# Mutating a minibinder against bacterial succinate dehydrogenase

The target is bacterial succinate dehydrogenase.

Target sequence: MTSRARRKNVVPLRIAGRQIERGRTYDLHLDYSQSYTGISISVPVRVVAAEKPGPVVFLCATVHGDELNGIGIIRRVLFDRPLKLQRGTVIAVPVVNVLGLESHTRYLPDRRDLNRCFPGSPKGSLSSRLAHLIFDEVVRHCDYALDFHTAAVRRTNYPNIRADLDHPVARRMAHAFGCELIVHSKGAEGSLRREAVERGIPAIVLEAGEVWKIEPGVVEIGARGAVNVLKHLGMLTGRIEKPRHQLEVRKSVWVRAERGGILKFHALPGDLVRAGQCLATNVTIFGEVQNQLEAPADGIVLGMTTMPAVKPGEPVFHIALTTQSHARMKRRISGRSQARLHRKVQAELATSITLSSRS

Starting binder sequence: SLEYTENFKGKDPDDPELKKYLKEFEKEFKKFKKEYEKAYKKYSDYEDAEEEFSELAKKFFEKLEKLRDKYGVKNSSVTVYDIYEDD

In silico complex, binder last:
Amino acid sequence: MTSRARRKNVVPLRIAGRQIERGRTYDLHLDYSQSYTGISISVPVRVVAAEKPGPVVFLCATVHGDELNGIGIIRRVLFDRPLKLQRGTVIAVPVVNVLGLESHTRYLPDRRDLNRCFPGSPKGSLSSRLAHLIFDEVVRHCDYALDFHTAAVRRTNYPNIRADLDHPVARRMAHAFGCELIVHSKGAEGSLRREAVERGIPAIVLEAGEVWKIEPGVVEIGARGAVNVLKHLGMLTGRIEKPRHQLEVRKSVWVRAERGGILKFHALPGDLVRAGQCLATNVTIFGEVQNQLEAPADGIVLGMTTMPAVKPGEPVFHIALTTQSHARMKRRISGRSQARLHRKVQAELATSITLSSRS
Amino acid sequence: SLEYTENFKGKDPDDPELKKYLKEFEKEFKKFKKEYEKAYKKYSDYEDAEEEFSELAKKFFEKLEKLRDKYGVKNSSVTVYDIYEDD
């Protein structure tokens, strides 16, 4: 049997009505015109097809319109320099939620969360139709997917991968990406990641940084991670560059404020914390200490609020619980050259949180 | 699932008022946990669920403050946290 005989039963890849030929790059648009009088809306897509056949990988960002780091990541991977793809195809959608981006919001104008609407329907709500357009035109043709997110409004995330770690392929992709923290989750029903995995398309999500910014450190981690996954899949040459030690997280906690007040933060995204460690001091407007927020267990700050003014019960710190002691974890992650990028990112995220100790 | 830790800095663990407080606290926390879990299952809209969670937590911590006043429990801290474990 020849290579032509093996390709005999393969349906040609078609994206946005275009048949994709080997060795070409396409800039295309998916038509998303939903009864607008005089207005045409479309979703920009880049397709990079290598000369040799191989895996089809989907890269997307801005499923939530205010989560912009993924735009910078995809630009770094595919637009700033030619991607020298050895085999297969990369399909990139830097902005899935084009209307959300226009209005700088998480949601579409129908006030729905697009990441609860996959795989969508051609005859449903505005969000459901956009979800269908993306899933039907792109995702279902792909072998793997990477989706780039940030924390929600008034929060930030230390770079972490969300993946179904009971799925062997997704788990290997998550590790290859090269974040220090890998968080197990099957994903919400209707999310792009969960619906893709359930249909035999392994997918992972990067969660890193905050809304309304393109953060250089997050872009660097995300771009390196995307390239690492492509190398892992045999689509690029070279070594995967990742931390020596990565932590799989299956349990996490949200620590909530007991009282309304103004928080003085003592912990940052990515910090190792011990059980009982003070994470924040709650202070009245007149400067009186009311109480402290403490870590309930040893762990790592996965994310946190950037809003120091809190009401009773508001979530403040998201802590990844570790199975290893604080001392053991400290030894594993300190002093590594591969950890320098993660420390750079931690410092950048801190600018949204850490008040000057002098102020 | 919703859990808690509580720190009674410098308090005598054998204090009868502290023991009475802890008993009532546990009862109120059990109610809060039940309502929290019910609300968590009720919503498909992420923001509506978070708003109800915040309101439930507010009511619980207001009740906690009254219990502390009732039993003279001062200078304590409570950390309430959601444990997330996805199978």

However plausible they seem, the structures and binding effects described here are computed, not measured.

Candidate 1. Following F61L and S77I, the binder is predicted to hold the target less tightly than the starting design does. Phe61, on the binder's second helix, originally rests against target Glu258, while binder Ser77 only grazes target Glu258, Gln292 and Glu294. The variant cannot be placed reliably, so its new contacts are unknown. Losing the broad aromatic face may matter, but either mutation could be responsible, and neither is kept.

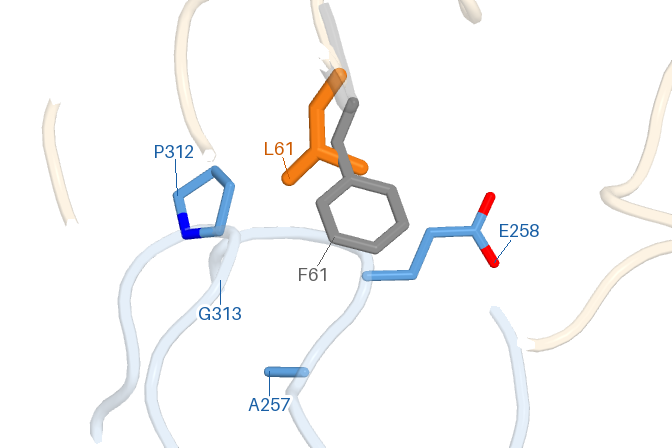
F61L, overlaid on the earlier pose, with the old side chain in gray, the new one in orange, and target Ala257, Glu258, Pro312 and Gly313 in blue. The close-ups each come from a single predicted structure, whose polar contacts are dashed; the discussion ignores those that don't recur across predictions.

Candidate 2. For the T5Q and D82G variant, predicted affinity falls relative to the starting design. Binder Thr5 has only marginal contact with target Pro296. Asp82, on the binder's second strand, pairs its backbone with target Trp254 and forms a salt bridge with target Arg256. Glycine removes the charge and makes a strand more flexible, a plausible cost, although no dependable model of the complex confirms it. Both mutations are dropped.

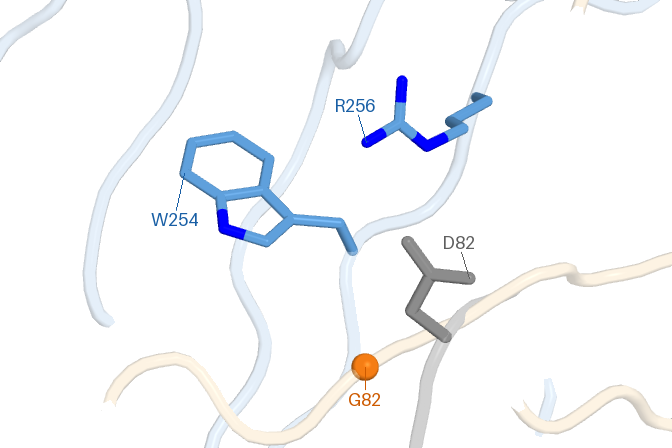
D82G beside target Trp254 and Arg256.

Candidate 3. The F61V and D82S variant's modelled grip is looser than that of the starting design, which stays in place. Valine offers less surface than phenylalanine to target Glu258, and serine cannot form a salt bridge with target Arg256. The binding geometry is again uncertain. Binder positions 61 and 82 both recur in unfavorable variants, but neither has been changed alone.

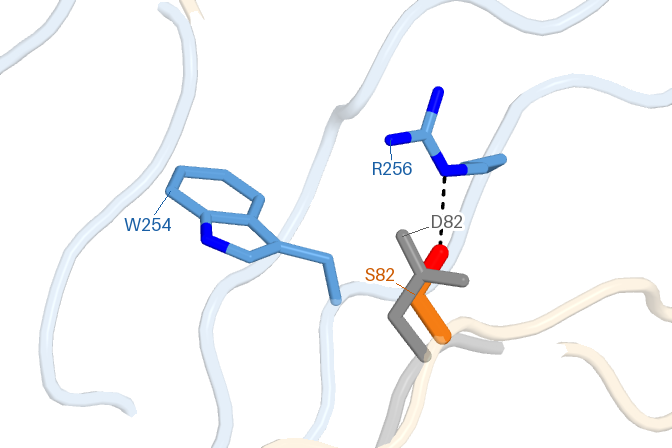
D82S beside target Trp254 and Arg256.

Candidate 4. With Y84L and D86Q, the binder is expected to bind more tightly, and it becomes the best design so far. Binder Leu84 does what the tyrosine did, pairing its backbone with target Ser252 and lying against target Trp254. Binder Asp86 made hydrogen bonds to target Ser185 and the Lys186 backbone. Its replacement, Gln86, lies against target His184 and Ser185 and forms a backbone hydrogen bond with target Arg250, which may extend the strand pairing.

Elsewhere, binder Asp45 meets target Ala188, binder Asp48 gains a salt bridge with target Arg116, and a hydrogen bond to target Arg256 passes from binder Tyr36 to Ser54. The gain cannot be assigned to either mutation, and both are carried forward.

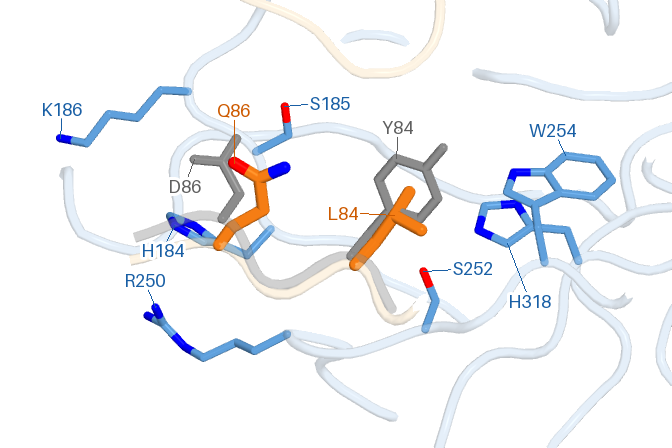
Y84L and D86Q among target His184, Ser185, Lys186, Arg250, Ser252 and Trp254.

Candidate 5. For the D48N variant, computed affinity falls far below that of the best design so far, and the mutation is discarded. Asparagine is close to aspartate in size and shape but lacks the charge that binder Asp48 brings to target Arg116. No trustworthy placement emerges for the variant. Such a large effect from a single, nearly shape-preserving change suggests that this salt bridge helps anchor the second helix.

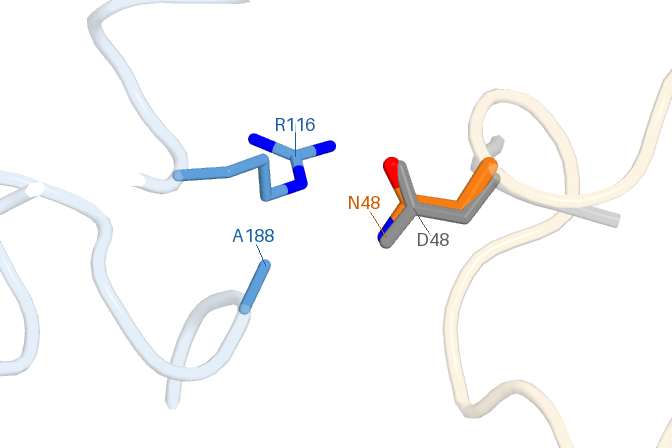
D48N, overlaid on the earlier pose, near target Arg116 and Ala188.

Candidate 6. The I83V and Q86Y variant's predicted grip is tighter than before, making it the best design so far. Binder Val83 keeps the isoleucine's contact with target Lys251 but gives up target Val253. Binder Tyr86 retains the backbone bond to target Arg250, spreads across target Val183, His184, Arg250 and Lys251, and adds a hydrogen bond to target Ser252. Binder Val78 also settles against target Glu258. The ring's wider coverage is one possible explanation, but this pair does not separate it from the effect of the valine.

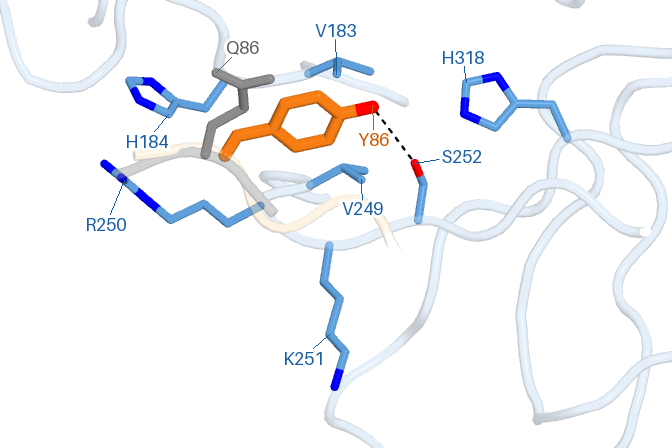
Q86Y among target Val183, His184, Arg250, Lys251 and Ser252.

Candidate 7. Following D45I, the binder is predicted to bind much less tightly, so Asp45 stays. Both side chains at this binder loop position touch target Ala188. Farther away, binder Thr79 gains contact with target Val255, while binder Leu84 loses target Trp254 and binder Tyr86 loses target Lys251. The local contacts do not explain so large a decline. Aspartate may suit the loop's shape, or the positive charge of nearby target Arg116, better than a branched hydrocarbon does.

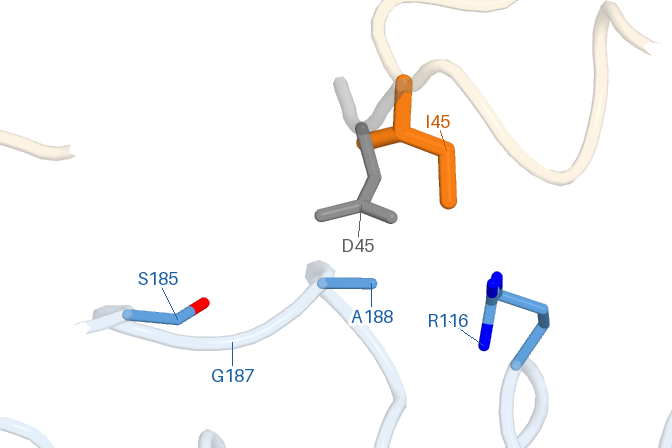
D45I near target Arg116, Ser185, Gly187 and Ala188.

Candidate 8. For the T79V and E85Q variant, modelled affinity falls, and neither mutation is retained. Binder Thr79 only brushes target Val255 and Glu294, whereas valine presses a nonpolar group against that glutamate. Binder Gln85 still lies along target Lys251, but trades the salt bridge to it for a hydrogen bond to the backbone of target Arg250. Binder Val78 also loses its packing against target Glu258. The missing charge pair or the mismatched valine could each account for the decline.

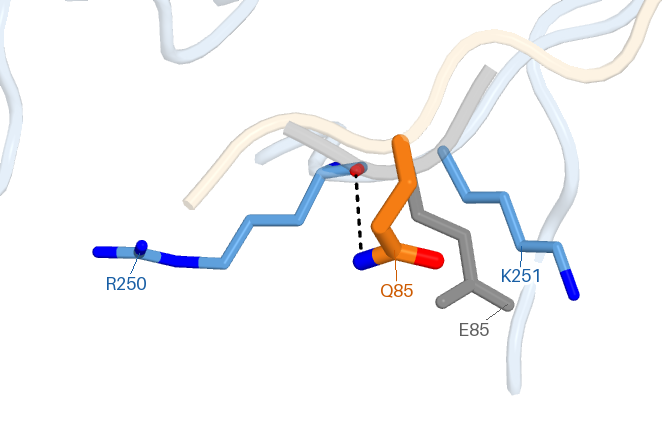
E85Q beside target Arg250 and Lys251.

Candidate 9. The D45A and E85Q variant's computed grip is far looser than that of the best design so far, and it is set aside. Binder Ala45 leaves target Ala188 and only skims target Arg111, Arg112 and Asp113. Binder Gln85, without the salt bridge, scarcely reaches target Arg250 and Lys251. Binder Ser54 loses its hydrogen bond to target Arg256, and binder Tyr81 and Tyr86 lose target Val255 and Lys251, respectively. Removing both negative charges appears to let the binder shift on this basic surface.

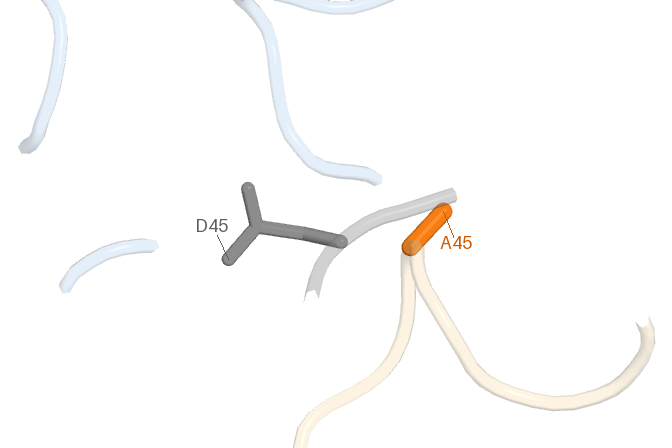
D45A, with the earlier binder overlaid on the new pose and no target residue near enough to draw.

Candidate 10. After L84Q and Y86F, the binder is expected to bind much less tightly, and both mutations are dropped. The backbone bonds at both positions survive, but binder Gln84 no longer lies against target Trp254. Binder Phe86, lacking the hydroxyl, keeps target His184 and Arg250 but loses target Val183, Lys251 and the hydrogen bond to Ser252. Packing also diminishes at binder Val78, Tyr81 and Asp82, despite gains at binder Glu50 and Val83. Backbone pairing alone seems insufficient to seat the strand well.

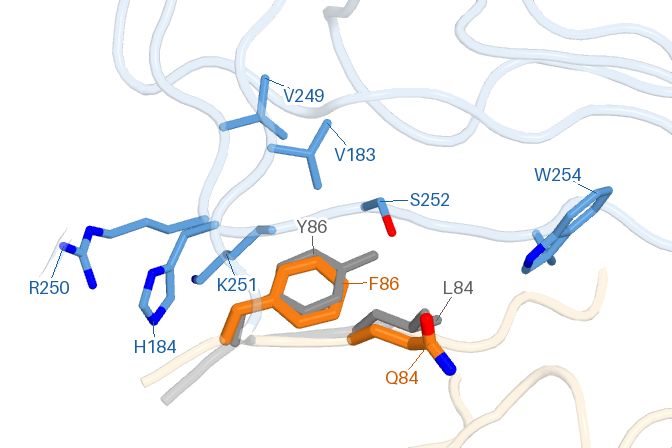
L84Q and Y86F among target Val183, His184, Arg250, Lys251, Ser252 and Trp254.

Candidate 11. For the E47L and Y81K variant, predicted affinity falls steeply, leaving the best design so far unchanged. Binder Glu47 sits at the fringe of target Arg116 and Arg162, while binder Tyr81 covers a nonpolar patch made of target Val253, Val255 and Pro296. The variant has no reliable bound arrangement. Lysine would bring a charge to that patch and leucine would remove an acid near the arginines, so either could contribute.

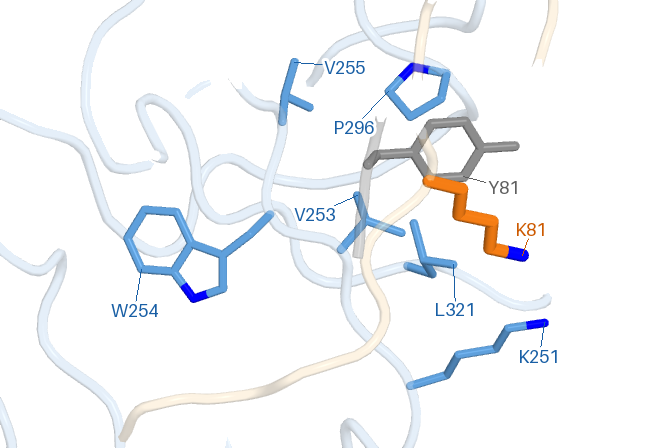
Y81K, overlaid on the earlier pose, near target Lys251, Val253, Val255 and Pro296.

Candidate 12. The Y86S variant's modelled grip is about as tight as before, and Tyr86 is retained. Binder Ser86 keeps the contact with target His184 and the backbone bond to target Arg250, but sheds the tyrosine's other packing and its hydrogen bond to target Ser252. Those extra contacts therefore seem to add little. This weakens the case for the ring in candidate 6 and casts suspicion on L84Q in candidate 10, although phenylalanine need not behave like serine.

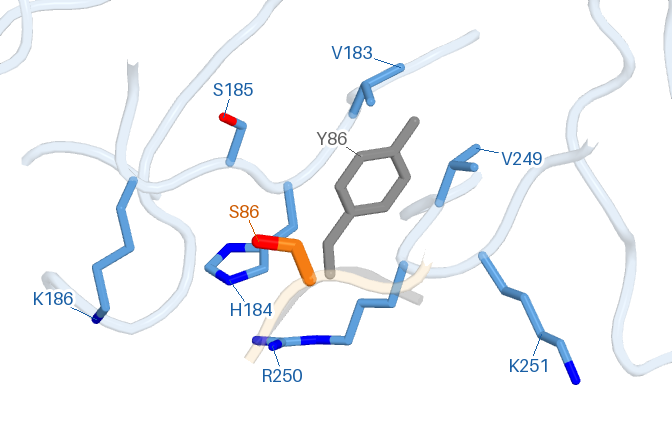
Y86S among target Val183, His184, Ser185, Arg250 and Lys251.

Candidate 13. Following F53L, the binder is predicted to bind more tightly, and the mutation is kept. At this position on the binder's second helix, phenylalanine and leucine alike hardly reach target Arg256. The differences lie elsewhere: binder Glu50 comes against target Pro315 and binder Ala57 against target Arg256, while binder Leu84 loses target Trp254. The benefit is probably indirect, with the smaller side chain letting the helix settle closer to the target.

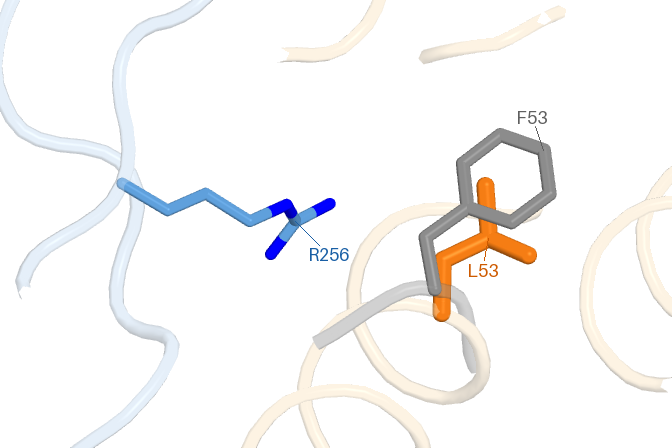
F53L near target Arg256.

The best design overall is candidate 13, which carries F53L, I83V, Y84L and D86Y relative to the starting design and is predicted to bind far better.

Final binder sequence: SLEYTENFKGKDPDDPELKKYLKEFEKEFKKFKKEYEKAYKKYSDYEDAEEELSELAKKFFEKLEKLRDKYGVKNSSVTVYDVLEYD

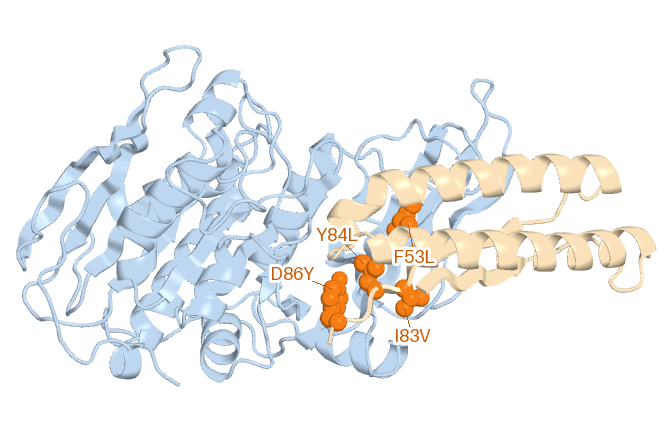
The final complex, with the target in pale blue, the binder in pale orange and the side chains that differ from the start as orange spheres.

The predictions favor a binder that lays a strand along target residues 250 to 258, with backbone hydrogen bonds from binder positions 78, 80, 82, 84 and 86. The favored strand has an aromatic Tyr81 over the target's nonpolar patch and aliphatic residues at 83 and 84, although contact between binder Leu84 and target Trp254 appears dispensable. Binder position 86 accepts tyrosine or serine. On the neighboring helix, leucine is preferred to phenylalanine at 53, and binder Phe61 covers target Glu258, Pro312 and Gly313.

They also favor acids facing the target's basic residues. Binder Asp45, Glu47 and Asp48 gather around target Arg116, while binder Glu50, Glu65, Asp82 and Glu85 pair with target Arg155, Arg259, Arg256 and Lys251, respectively. The clearest changes to avoid are those that remove the charge of binder Asp45 or Asp48. On the weaker evidence of paired mutations, the predictions also disfavor removing the binder's acids at 47, 82 or 85, shrinking Phe61, or placing lysine at 81 or glutamine at 84.